The target was a single-stranded DNA-binding protein from Treponema, a member of a family that coats and protects unwound DNA.

Target sequence: MSDLNALYLQGRLTKDASLNTLSNGSAVATLSLAVNKDYLDSSTNEWKKITNFFDVSYWGESAKKNLSEYTKGREVLVEAELKTSSWEKDGKKFSRVEIRATRVRALRRPGEGKHANVAAKGTRPASQGYSSPAPEAPDFDDVPPEMYDENGERIPF

Starting binder, a 67-residue minibinder with three helices: GSDYGFSENDELYREFMEAFDAMAKEGKFKDRKLAEEVRNMAERAAKKGTFSRTQFNSFLAMLEELQ

Folding the sequences together gives this model.
Amino acid sequence: MSDLNALYLQGRLTKDASLNTLSNGSAVATLSLAVNKDYLDSSTNEWKKITNFFDVSYWGESAKKNLSEYTKGREVLVEAELKTSSWEKDGKKFSRVEIRATRVRALRRPGEGKHANVAAKGTRPASQGYSSPAPEAPDFDDVPPEMYDENGERIPF
Amino acid sequence: GSDYGFSENDELYREFMEAFDAMAKEGKFKDRKLAEEVRNMAERAAKKGTFSRTQFNSFLAMLEELQ
Repeated sequence: MSDLNALYLQGRLTKDASLNTLSNGSAVATLSLAVNKDYLDSSTNEWKKITNFFDVSYWGESAKKNLSEYTKGREVLVEAELKTSSWEKDGKKFSRVEIRATRVRALRRPGEGKHANVAAKGTRPASQGYSSPAPEAPDFDDVPPEMYDENGERIPF
Repeated sequence: GSDYGFSENDELYREFMEAFDAMAKEGKFKDRKLAEEVRNMAERAAKKGTFSRTQFNSFLAMLEELQ
């Protein structure tokens, strides 16, 4: 019986997805995702935002069929699992964690519901204020490699 | 990030090739022809100047799948 390994993310693509196909028919889409978290800062009583950036691999025919949906700014819901890769160079061990999607759903495009929202009263100000696109993902996931020894001791993240 | 990504592009390609060579040296690939296809994909991306960290992660995932 396999142990539990499940991850869910919802966010926006920071760039158009790309697709790579091997001669055996295997295909993988590469998705770069920005995930926001809003929270109320109790000390200032103001809403604040934290943005995390993730690279997601999505394998299979669904990735090929839906590639045109995975464009910059598109909101997606990702169901995934975590997978590790490791190798050794010059006596140093390198390790990284891959987010491997098992399902990616492209959600309704921003603005597609504008006509449907005509009746909505302004119960709170619409925050169109996130008008800037997600910033170019820095090498956020490129900080020194996460290293796990055989005893499970991890580098902080 | 730099919008003149040749330097970052070249570093990522070098890093990818180091990982590829290490995995190949260990005899990890069950299908060497497919592993070379991944290497060729990385090389083409590097020549176009489009080799990003996202593509590095994707190509590395492809190599892992081929082990």

The site lay mainly on the target's β-strands. It included the stretch from Asn20 to Thr30 with its short loop, Asp55 and Trp59, and the strands bearing Ser85, Trp87 and Arg96. No binding was measured, and all structures and outcomes described here are computational predictions. Each design was compared with its parent, the best sequence up to that point.

## Design 1: position 37

Carrying E37K, the binder was predicted to be much weaker than the parent. Glu37, in helix 2, had hydrogen-bonded to the side chain and backbone of the target's Ser23. The variant could not be placed reliably, perhaps because lysine cannot accept hydrogen bonds as a carboxylate does.

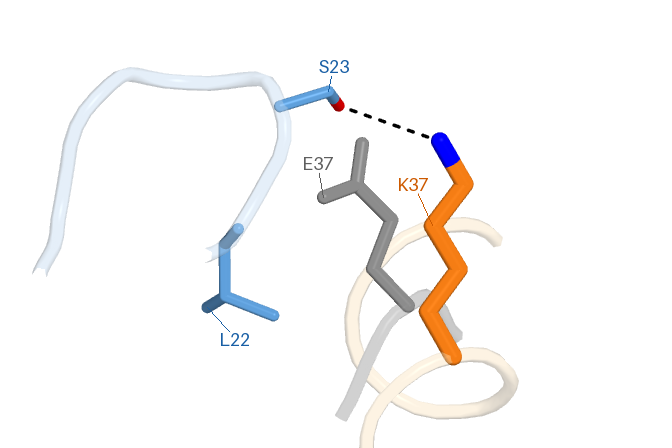
E37K near the target's Leu22 and Ser23, with the old side chain gray, the new one orange and target residues blue. Each close-up shows one of several predicted models, with close polar atoms joined by dashes; the description keeps to bonds found in a majority of the models.

## Design 2: positions 8, 53, 60 and 64

The E8R/R53Q/L60N/E64A variant was expected to bind far less tightly than the parent. Glu8, in helix 1, had made no lasting contact. In helix 3, Arg53 had grazed the target's Asp55, Leu60 had rested against Ser85, Trp87 and Arg96, and Glu64 against Ser85. No dependable pose emerged. Polar asparagine may have suited the tryptophan surface poorly, but no substitution could be singled out.

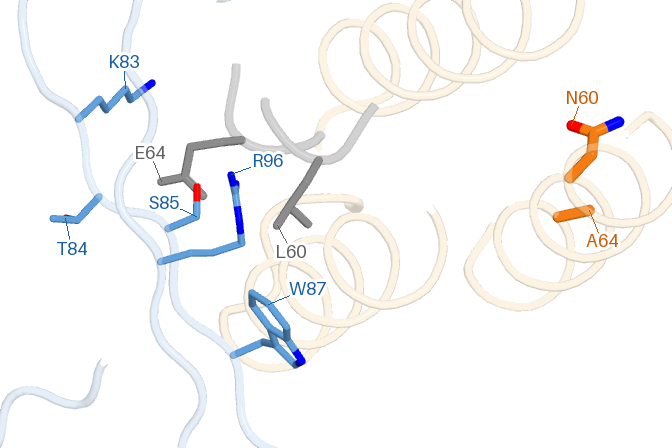
L60N/E64A overlaid on the parent's pose, near the target's Ser85, Trp87 and Arg96.

## Design 3: position 58

Given S58T, the variant was expected to surpass the parent in binding. This helix 3 residue kept its hydrogen bond to the target's Thr30, although the binder's Thr54 lost its packing there. The added methyl group may have steadied the hydroxyl. This design became the parent.

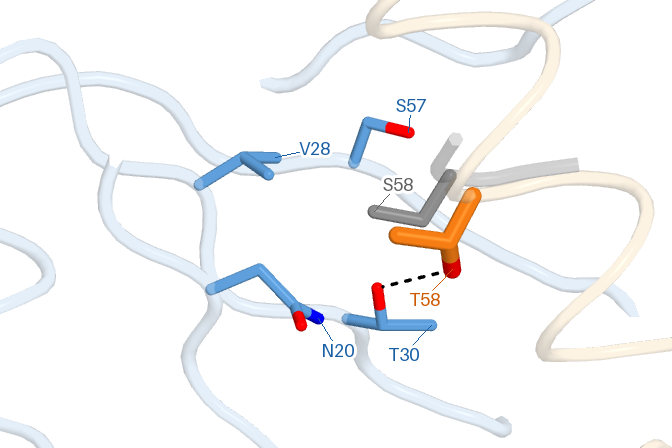
S58T beside the target's Asn20, Val28, Thr30 and Ser57.

## Design 4: position 28

K28R greatly boosted predicted binding. Lys28, in a binder loop, had only brushed the target's Ser86, whereas arginine hydrogen-bonded to its backbone, plausibly helped by its longer reach and broad guanidinium group. The binder's Glu15 also gained packing with Trp87 and a salt bridge with Arg96, and Glu64 gained a hydrogen bond to Ser85, while Glu65 lost its salt bridge with Lys83. K28R was carried forward.

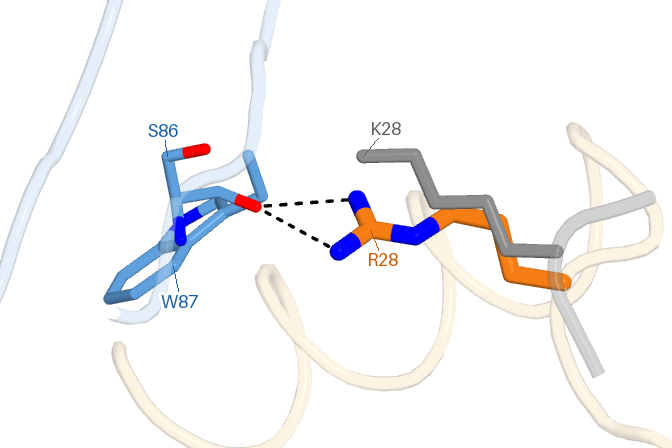
K28R beside the target's Ser86 and Trp87.

## Design 5: positions 37, 41, 56 and 57

The modelled interaction with the E37D/M41Q/F56Y/N57M variant suffered severely. In helix 2, Glu37 had bonded to the target's Ser23 and Met41 had skimmed Asn20, Thr21 and Leu22. In helix 3, Phe56 had lain against Arg96 and Asn57 had hydrogen-bonded to Asp55. The variant's placement was uncertain. Aspartate may have been too short, and methionine could not replace the amide's bond, but their effects were not separated.

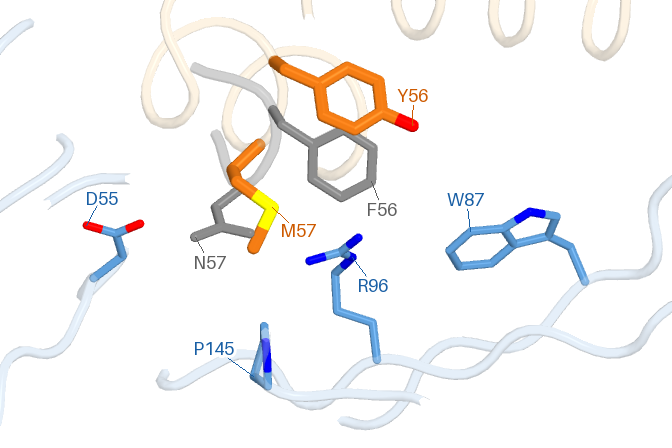
F56Y/N57M near the target's Asp55, Trp87 and Arg96.

## Design 6: position 59

With F59Y, the binder was probably about as strong as the parent. Either ring, projecting from helix 3, made only marginal contact with the target's Asn20, and the hydroxyl found no target partner. The binder's Met23 lost contact with Trp87. The parent was retained.

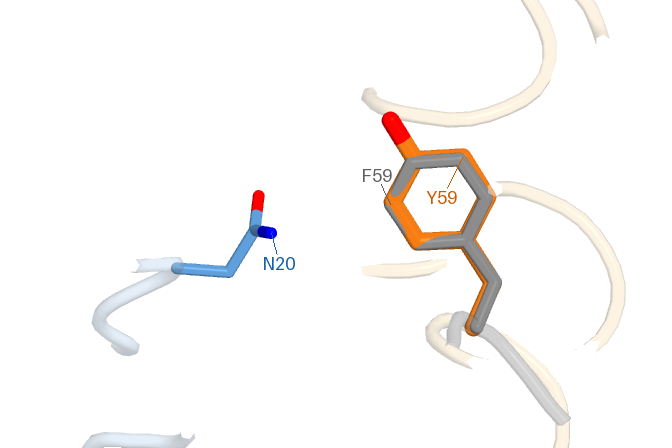
F59Y beside the target's Asn20.

## Design 7: position 46

Taken alone, A46L was predicted to make binding much less tight, and it gave no trustworthy pose. Ala46, in helix 2, had no stable target contact, so the interface did not explain the result. The larger leucine may have disturbed the binder's own packing.

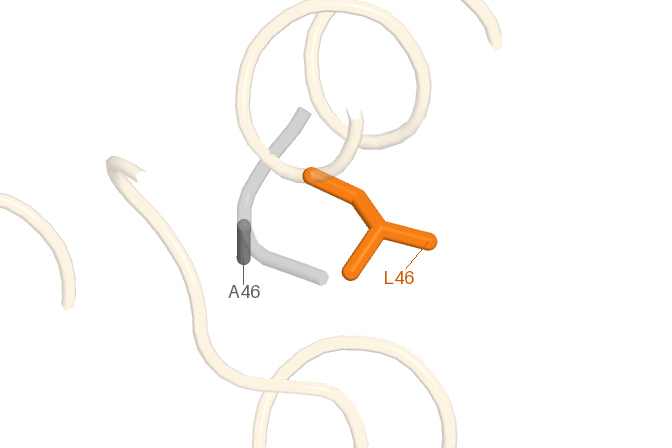
A46L overlaid on the parent's pose, with no target residue close enough to draw.

## Design 8: positions 15, 23, 53 and 62

Given E15L/M23S/R53M/M62L, the variant was expected to fall far short of the parent. In helix 1, Leu15 gave up the glutamate's contacts with the target's Trp87 and Arg96, and the binder's Ser23 no longer reached Trp87. Leu15 instead met Met147 and Phe157 in the target's tail, while Met53, in helix 3, met Phe140 and Pro145. Leu62 kept the methionine's contacts with Leu22, Val28 and Trp59 but lost Asn20.

The binder's Arg28 also lost its bond to Ser86, and its Glu26 approached the target's like-charged Glu88. Together these changes suggested a looser hold around Trp87, without implicating any one substitution.

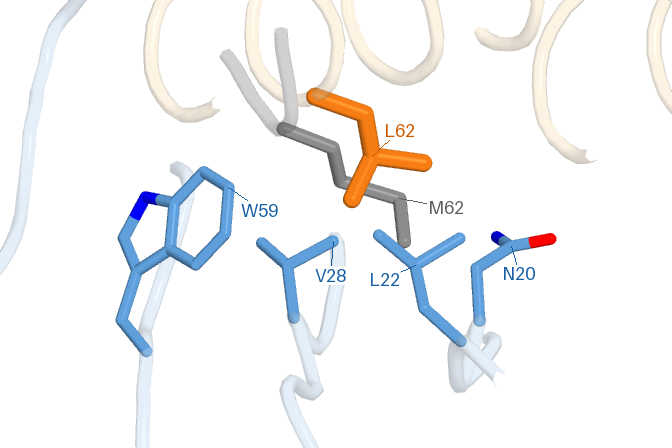
M62L among the target's Asn20, Leu22, Val28 and Trp59.

## Design 9: position 64

E64N left predicted binding essentially as it was. Glu64, in helix 3, had hydrogen-bonded to the target's Ser85, whereas asparagine bonded to Glu98 and the backbone of Thr84. The binder's Met23 lost contact with Trp87. The exchange of polar partners appeared roughly even, and the parent stood.

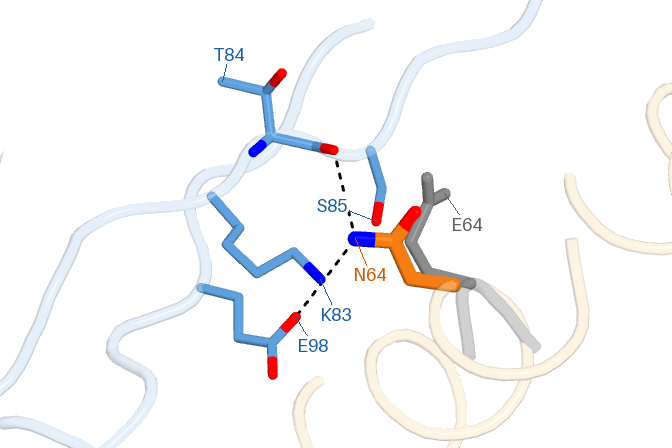
E64N near the target's Thr84, Ser85 and Glu98.

## Design 10: position 24

The computed interaction with the A24L variant was largely unaffected. Neither residue at this helix 1 position engaged the target consistently, so the extra bulk apparently offered nothing, and the neighbouring Met23 slipped from the target's Trp87. A24L was not kept.

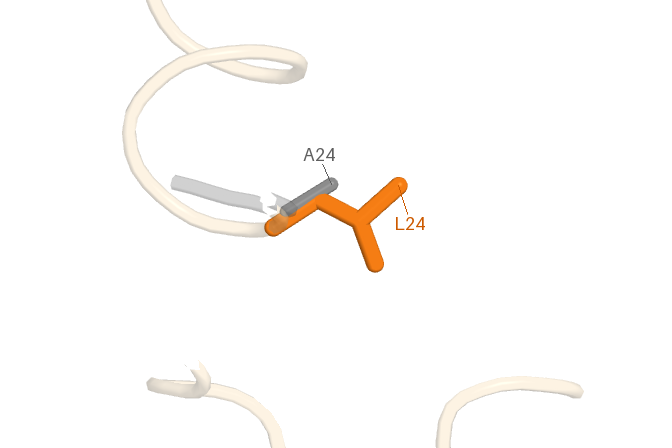
A24L, with no target residue close enough to draw.

## Design 11: position 53

Carrying R53H, the binder was probably far weaker than the parent, and its position was poorly defined. Arg53, in helix 3, had only grazed the target's Asp55, too little to explain the loss. Its positive charge may have mattered near that aspartate and the acidic tail, since histidine is shorter and mostly neutral.

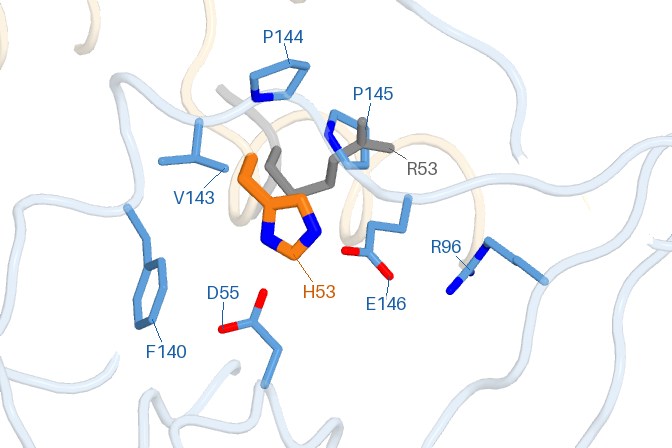
R53H near the target's Asp55, Arg96, Phe140 and Glu146.

## Design 12: position 34

The L34V variant was modelled to bind about as tightly as the parent. Leu34, in helix 2, had rested on the target's Asn24. Valine kept that contact and, along with the binder's Val38, reached Leu22, while Met23 lost Trp87. A smaller aliphatic residue thus seemed tolerated, but it was not adopted.

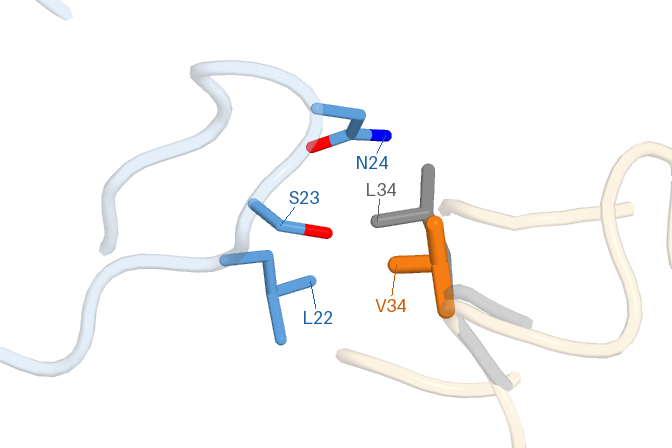
L34V beside the target's Leu22, Ser23 and Asn24.

## Design 13: positions 59, 60, 64 and 65

Given F59Y/L60M/E64N/E65F, all in helix 3, the variant was expected to bind better than the parent. Tyr59 still only brushed the target's Asn20. Met60 retained contact with Trp87 and Arg96 but not Ser85, and Asn64 hydrogen-bonded to the Thr84 backbone instead of Ser85. Phe65 gave up the glutamate's salt bridge with Arg100 and stayed against Trp59, a plausible partner for an aromatic ring.

Elsewhere, the binder's Thr54 switched its hydrogen bond from Asp55 to the target's Lys15, and Asn57 gained one to Arg96. The Glu15 salt bridge with Arg96 and the packing of Ala61 on Glu98 disappeared. F59Y and E64N had each been neutral alone, so the gain presumably arose from L60M, E65F or the combination. All four were carried forward.

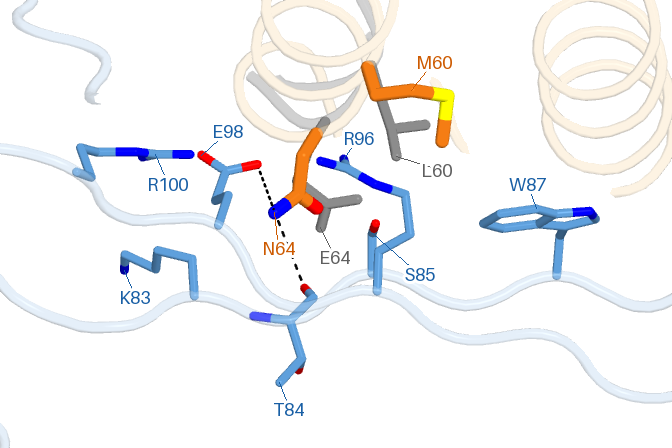
L60M/E64N near the target's Thr84, Ser85, Trp87 and Arg96.

## Design 14: position 34

L34I made little difference to predicted binding. Like valine, isoleucine in helix 2 contacted the target's Leu22 as well as Asn24, and the binder's Thr54 regained its hydrogen bond to Asp55. The position again seemed indifferent to aliphatic shape, and leucine was retained.

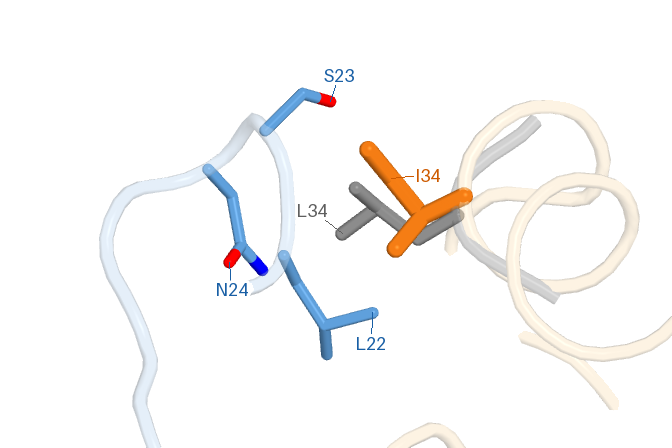
L34I beside the target's Leu22, Ser23 and Asn24.

## Design 15: position 65

The predicted interaction with the F65L variant suffered greatly. Leucine, in helix 3, still met the target's Trp59, and the binder's Ala61 regained contact with Glu98, so no lost contact explained the decline. A flat aromatic ring may have covered the indole better than a smaller, branched side chain.

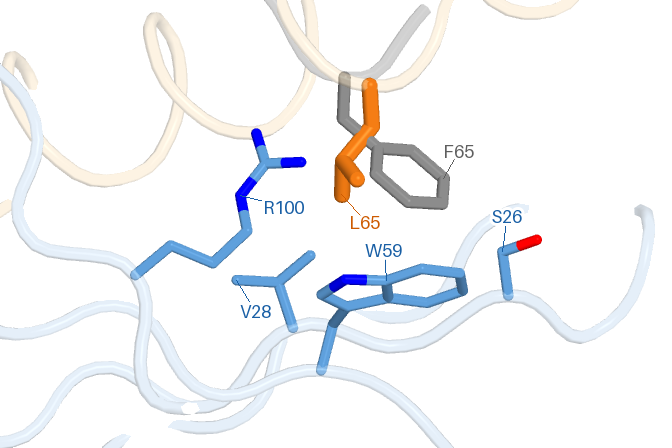
F65L near the target's Ser26, Val28, Trp59 and Arg100.

## Design 16: position 59

With Y59F, the binder was predicted to be much weaker than the parent and lacked a credible pose. Tyr59, in helix 3, had scarcely met the target's Asn20, and the contacts offered no explanation. Because the opposite exchange had been neutral in design 6, the hydroxyl's value probably depended on the substitutions made since.

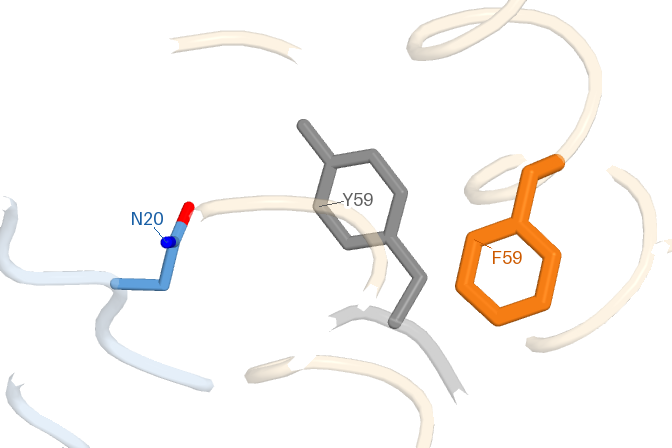
Y59F overlaid on the parent's pose, beside the target's Asn20.

## The final design and the target's preferences

Design 13 was the best overall, carrying K28R/S58T/F59Y/L60M/E64N/E65F. It was predicted to bind far better than the starting binder, with a confidently modelled interface.

Final sequence: GSDYGFSENDELYREFMEAFDAMAKEGRFKDRKLAEEVRNMAERAAKKGTFSRTQFNTYMAMLNFLQ

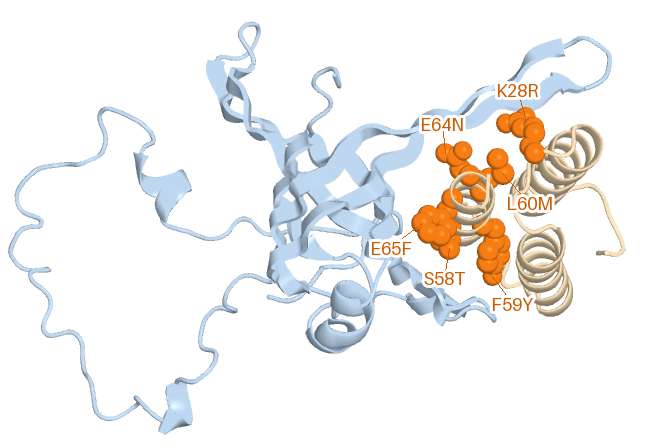
The final complex, with the target pale blue, the binder pale orange and side chains differing from the start as orange spheres.

The predictions favored nonpolar cover for both target tryptophans. The binder's Ala19, Ala22, Met23 and Met60 lay against Trp87, while Met62 spanned Leu22, Val28 and Trp59. At position 65, also facing Trp59, phenylalanine was strongly preferred to leucine.

Around these patches, the models favored well-placed polar groups, namely arginine at 28 for the target's Ser86 backbone, threonine at 58 for Thr30, and glutamate rather than lysine at 37 for Ser23. The binder's Asn57 bonded to Asp55 and Arg96, and Glu18 paired with Lys89, although neither was tested alone. Position 34 accepted leucine, valine or isoleucine, position 64 glutamate or asparagine, and position 24 alanine or leucine.

The predictions argued against leucine at 46, against replacing Arg53 and, in the final helix 3, against removing the Tyr59 hydroxyl, even though these positions made little or no direct contact with the target.